A groove between helices poses a chemical problem: a binder has to cover its greasy side chains while accommodating the charged and polar ones along its edges. Here that surface belongs to a WXG100 family type VII secretion target from Rhodococcus kyotonensis, and the binder is a 79-residue minibinder. Every structure and outcome below comes from computer prediction, with no assay behind it.

Target: MSDGFSVDSSVVWEAAARTRVVAQDADDALASQESVLRDCHAGWSVRSRREFENFLDHSTARRTGLNAALTRLDDGLRHAAYSYEQTDASAAAVVESSKPGDGPLLSW

Starting binder: MDAEDEIIDAFFRFVVSIPDEFARLRKEHEVSPETEEKFREYLEEIIEAALESASAVVDDPDDLEELKERLRKIVREIR

A model of the two together, with the target as the first chain:
Amino acid sequence: MSDGFSVDSSVVWEAAARTRVVAQDADDALASQESVLRDCHAGWSVRSRREFENFLDHSTARRTGLNAALTRLDDGLRHAAYSYEQTDASAAAVVESSKPGDGPLLSW
Amino acid sequence: MDAEDEIIDAFFRFVVSIPDEFARLRKEHEVSPETEEKFREYLEEIIEAALESASAVVDDPDDLEELKERLRKIVREIR
Repeated sequence: MSDGFSVDSSVVWEAAARTRVVAQDADDALASQESVLRDCHAGWSVRSRREFENFLDHSTARRTGLNAALTRLDDGLRHAAYSYEQTDASAAAVVESSKPGDGPLLSW
Repeated sequence: MDAEDEIIDAFFRFVVSIPDEFARLRKEHEVSPETEEKFREYLEEIIEAALESASAVVDDPDDLEELKERLRKIVREIR
């Protein structure tokens, strides 16, 4: 995996695509459950419903934050894949004889 | 690296804050059994969504497993 830099751009593009799917699926699932909760009106006083709705509004804001963070990851992965392809095209003429044995260990 | 840290922070804040706010609602208001079941299902969906999203963010299997344990611990502490 980390040993194959010449193929890593396609892996990074795939990671970006997976990130988009995960972001959409998570947002859809959480929004659906928020809607189910919002429809649970039985037995609530007017004051309790307001507090419950405030909680759900706060949850919606947090869900939006998570979706934005995953969207930034998707954007970053696509940018990295593009940059890797540009660097790989330049480096292919120069660096082929010095490929590293155990590629970088980068957390991201 | 900053992007990974930012997303881990977003997951942590999301997962931690929702159960705490739910617990406060339960203490301040009488919640019907049906509504409480729906809250529990919502918390489980949050954790599942967070765990699924973590697989897109965290490359190191040991770090991913540690994050999963932290998230599951939060769910177990909700009663």

Each round edits the best design so far, called the reference, and is compared with it.

What does Y42E, in the binder's second helix, do to the starting design? It ranks lower and is dropped. An aromatic ring gives way to a negative charge, but neither version has a trustworthy placement on the target, so contacts cannot explain the result.

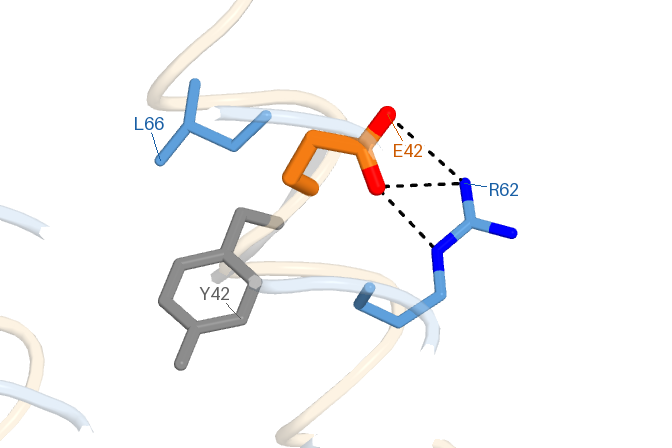
Y42E near target Arg62 and Leu66, with the old binder overlaid on the new pose, the old side chain gray, the new one orange and target residues blue. In every panel, a dashed line is a polar contact in that particular model; the description keeps to bonds found in a majority of the models.

How does M1A/I18H fare? The pair is expected to hurt and is discarded. It shortens the binder's first residue and makes a hydrophobic position in the first helix more polar. With the binding mode still uncertain, neither edit can be singled out.

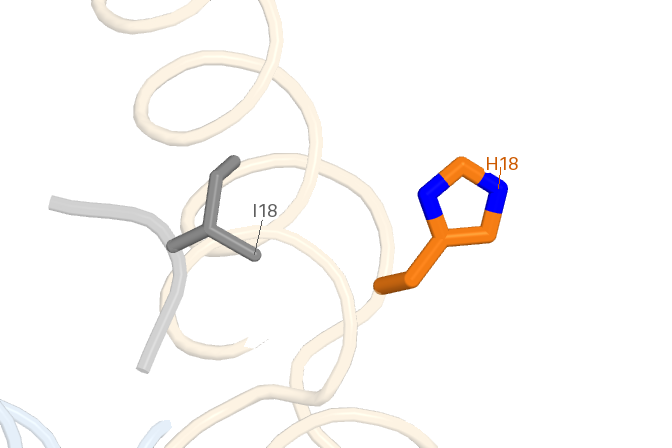
I18H in an overlay of the old binder on the new pose, with no target residue near enough to draw.

What about E45P, in the second helix? It underperforms in silico, and the reference stays. Proline lacks the backbone NH that a helix uses for hydrogen bonding, a plausible cost, though there is no dependable complex to examine.

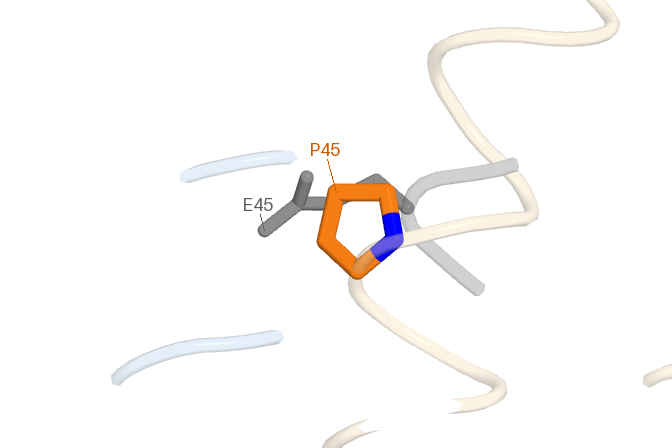
E45P with the old binder superposed on the new pose and no target residue in range.

What comes of F11L/E41Q/S53E? The ranking is about the same, so the edits are not kept. This variant does have readable contacts. Binder Leu11 grazes target Leu66, and binder Gln41 has no lasting partner. Binder Glu53 lies against target Asp25 and Ala26, bringing two negative charges together, which may offset some benefit of the packing.

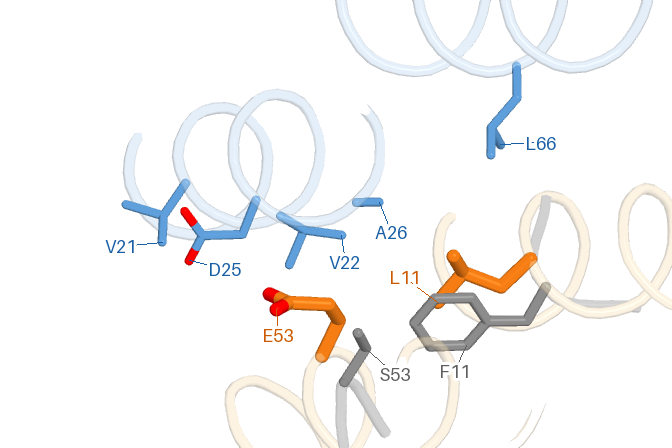
S53E and F11L with target Val21, Val22, Asp25, Ala26 and Leu66, the old binder overlaid on the new pose.

How does the binder respond to Y42K? The edit is predicted to impair binding and is set aside. Like glutamate, the positively charged lysine leaves the placement unresolved.

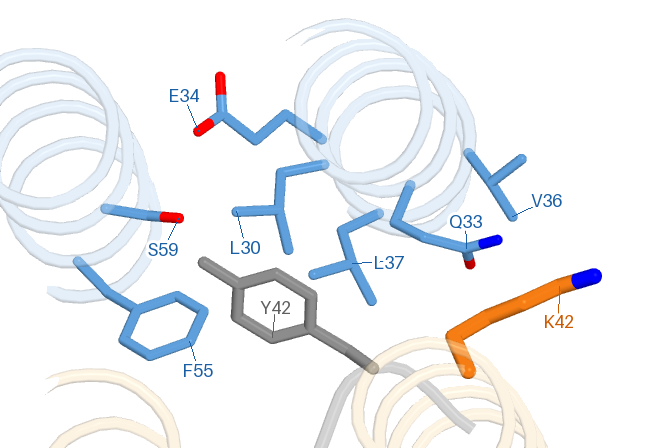
Y42K among target Leu30, Gln33, Glu34, Leu37, Phe55 and Ser59.

And Y42D? It ranks lower, leaving the reference unchanged. No reliable pose emerges, but the pattern suggests that binder position 42 tolerates charge of either sign poorly.

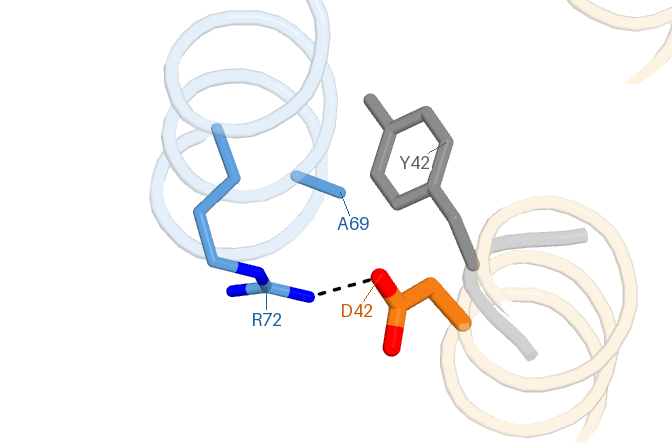
Y42D near target Ala69 and Arg72, with the old binder laid over the new pose.

Where does E6Q/F39S land? It underperforms in silico and is dropped. The first helix loses a charge and the second trades a large hydrophobic ring for a small polar group. Without a credible pose, the cause stays open.

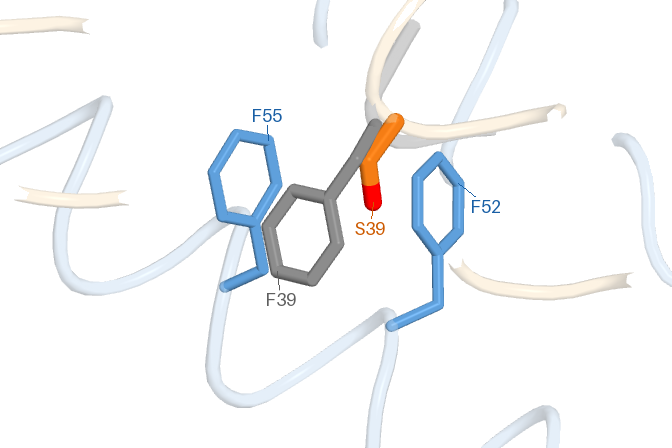
F39S beside target Phe52 and Phe55, with the old binder superposed on the new pose.

What happens with E45G? This single edit is predicted to improve binding greatly and becomes the reference. The binder now takes up a defined position, with Gly45 only brushing target Gln33. So slight a contact can hardly explain the gain. More likely, removing the side chain lets the second helix approach the target. Proline also removes the charge yet ranks lower, so size or backbone geometry probably matters.

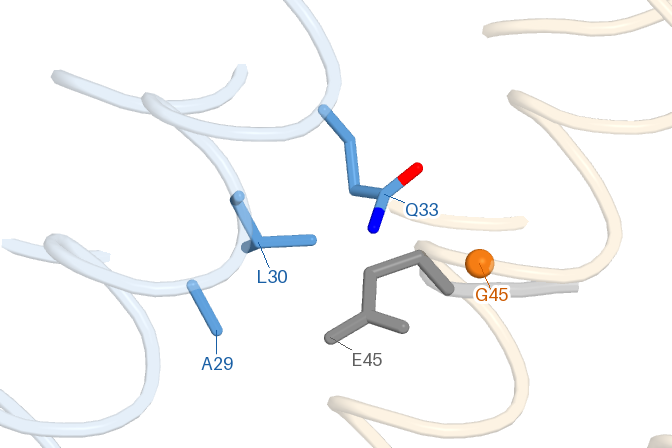
E45G facing target Ala29, Leu30 and Gln33.

What is the effect of Y42F on this reference? It ranks far lower and is not kept. Binder Tyr42 rests against target Gln33, Glu34 and Leu37 and hydrogen-bonds to target Ser59. Phenylalanine keeps that packing and adds target Leu30, while binder Phe39 gains target Leu37, but the hydrogen bond disappears. One inference is that a bulky ring in this partly polar spot needs its hydroxyl to compensate for being buried there.

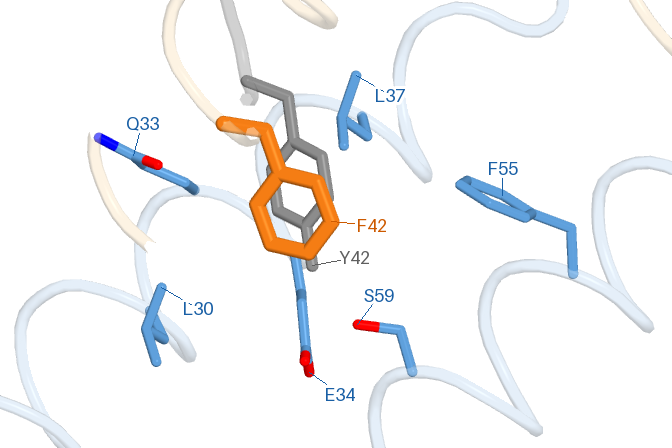
Y42F with target Leu30, Gln33, Glu34, Leu37, Phe55 and Ser59.

How does R24F/L25A/A56V compare? The set is expected to hurt badly and is discarded. In the binder's first helix, Arg24 skims target Glu51 and Leu25 sits against target Glu51 and Phe52; neither replacement holds a contact. In the second helix, the backbone hydrogen bond from Ala56 to target Arg18 gives way to glancing contacts between Val56 and target Val21 and Asp25.

The whole binder shifts. Its Glu21 gains a salt bridge to target Arg62 and its Phe39 reaches target Phe52, but its Ile7, Ile18 and Phe22 lose target Leu73, Ser59 and Phe55, respectively. The lost packing may outweigh those gains, though no one edit can be blamed.

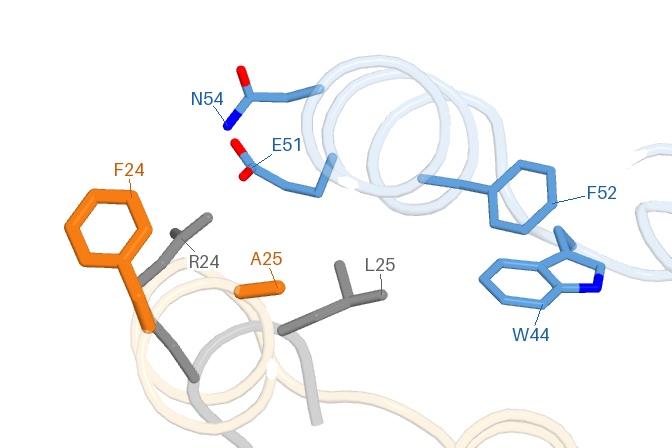
L25A and R24F near target Trp44, Glu51, Phe52 and Asn54.

What follows from E21Y/Y42F? It underperforms by a wide margin in silico, and the reference stands. Binder Glu21 lies against target Phe55 and His58 in the reference, whereas the variant cannot be placed reliably. Since Y42F is costly alone, the role of Tyr21 is unclear.

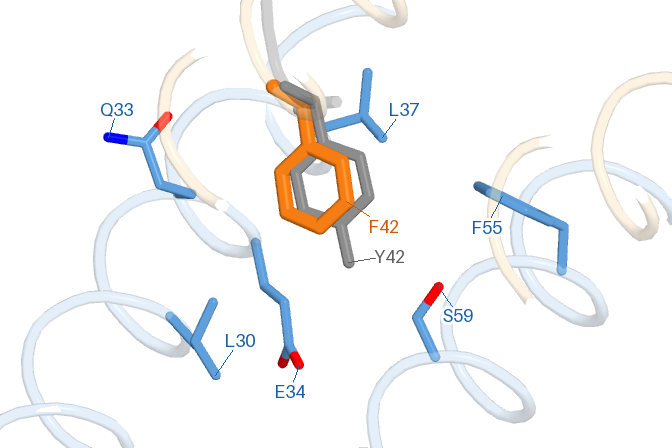
Y42F with target Leu30, Gln33, Glu34, Leu37, Phe55 and Ser59, the variant overlaid on the earlier pose.

How does A10F/Y42S turn out? The pair ranks higher and is carried forward. Binder Ala10, in the first helix, hardly reaches target Leu66 and Ala69, while Phe10 spreads over target Ala69, Leu70 and Leu73, a nonpolar patch suited to a ring. Binder Ser42 keeps only target Leu37, so the hydrogen bond to target Ser59 is dispensable in this combination.

Elsewhere, binder Glu21 forms a salt bridge with target Arg62, and binder Thr35 and Phe39 gain target Gly43 and Leu37, respectively. Binder Ile18 and Phe22 leave target Phe55, and Ile18 also leaves target Ser59. Either edit, or both, could drive the gain.

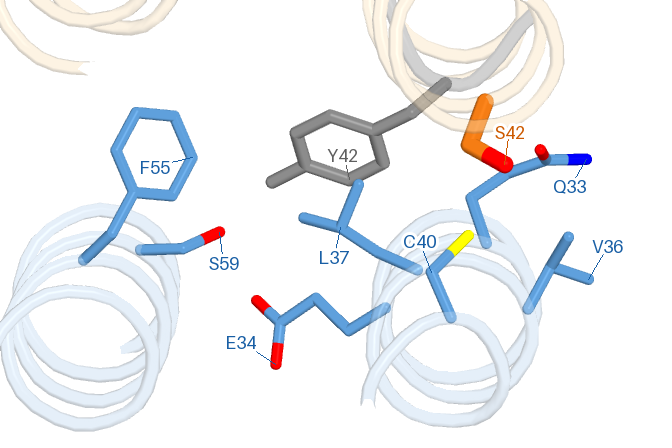
Y42S amid target Gln33, Glu34, Leu37, Cys40, Phe55 and Ser59.

What does F39L/S53Q bring to the second helix? It is expected to help and becomes the reference. Binder Phe39 touches target Leu37, Cys40, Trp44, Phe52 and Phe55, while the smaller Leu39 keeps just Trp44 and Phe52. Binder Gln53 extends serine's contact with target Ala26 to Asp25 and Ala29, without the repulsion glutamate would bring. Binder Ser42 also gains a hydrogen bond to the backbone of target Leu37. The helix may be seated better, but the credit belongs to the pair.

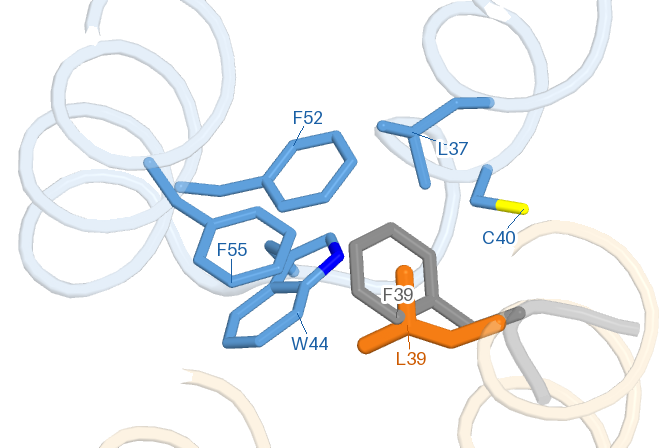
F39L with target Leu37, Cys40, Trp44, Phe52 and Phe55.

What about F10Y/F11Y/E21K, all in the first helix? The set is predicted to impair binding severely and is dropped. In the reference, binder Phe10 covers its nonpolar patch, binder Phe11 nestles among target Val22, Ala26, Leu66 and Leu70, and binder Glu21 touches target Phe55 and pairs with Arg62. The variant has no dependable pose. Hydroxyls in greasy surroundings and a lysine facing arginine are all plausible causes, and this round cannot separate them.

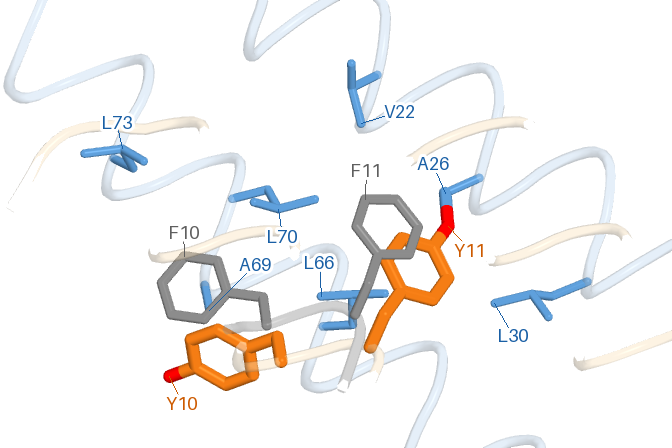
F11Y and F10Y with target Val22, Ala26, Leu30, Leu66, Ala69, Leu70 and Leu73.

How does I47V perform? It ranks about level with the reference, which stays. Neither side chain at this second-helix position engages the target consistently, which may be why losing a methyl group matters little, even though binder Leu39 slips off target Phe52.

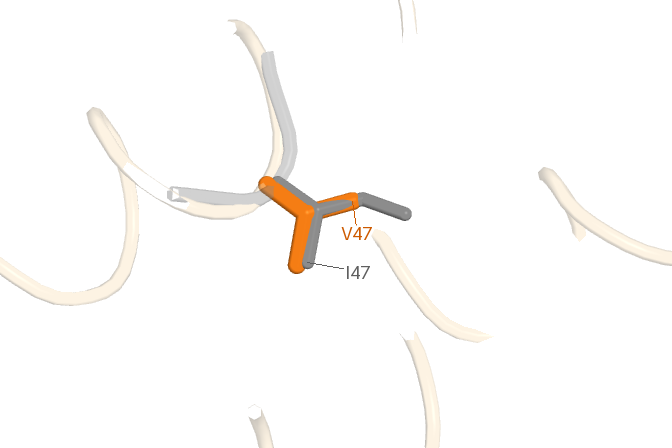
I47V, with no target residue close enough to draw.

What results from F14Y/T35L/A49T? It outperforms the reference in silico and replaces it. In the first helix, binder Tyr14 keeps phenylalanine's contacts with target Leu30, Arg62, Arg63 and Leu66 and adds a backbone hydrogen bond with Arg62. These neighbors are more polar than those of binder positions 10 and 11, which may suit tyrosine.

In the second helix, Leu35 adds target Cys40 to threonine's contact with Trp44. Binder Thr49 settles against target Ala29, Leu30 and Gln33, where alanine merely brushes the latter two. Binder Gln53 loses target Ala29 but hydrogen-bonds to the backbone of Ala26. The edits arrive together, so their shares are unknown.

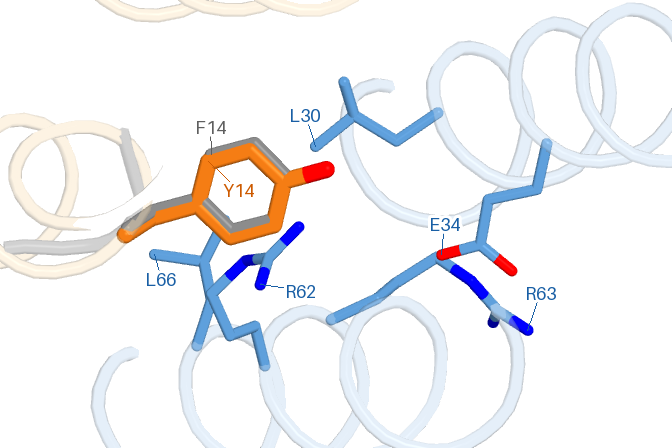
F14Y beside target Leu30, Glu34, Arg62, Arg63 and Leu66.

The best design overall carries A10F/F14Y/T35L/F39L/Y42S/E45G/A49T/S53Q. It ranks far higher than the start, and its interface is predicted with confidence.

Final binder: MDAEDEIIDFFFRYVVSIPDEFARLRKEHEVSPELEEKLRESLEGIIETALEQASAVVDDPDDLEELKERLRKIVREIR

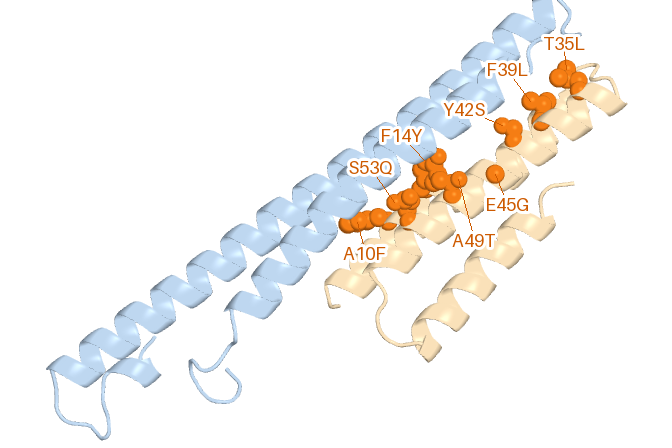
The final complex, with the target pale blue, the binder pale orange and side chains that differ from the start as orange spheres.

For this target, the predictions favor hydrophobic cover in two regions. Binder Ile7, Phe10 and Phe11 cover the patch around target Leu66, Leu70 and Leu73, with Tyr14 at its more polar edge. Binder Leu25, Val31, Leu35, Leu39 and Leu43 supply aliphatic side chains around target Trp44, Phe52 and Phe55. Acidic binder residues Glu21 and Asp59 pair with target Arg62 and Arg18, while neutral, polar Ser42, Thr49 and Gln53 line the target helix from Asp25 to Leu37. The clearest single gain comes from glycine at binder position 45, facing target Gln33.

The predictions disfavor proline at binder position 45 and a charge or phenylalanine at position 42. With less certainty, because these edits come in groups, they also argue against hydroxyls on the rings at 10 and 11, a positive charge at 21, a shortened side chain at 25 and an acid beside target Asp25.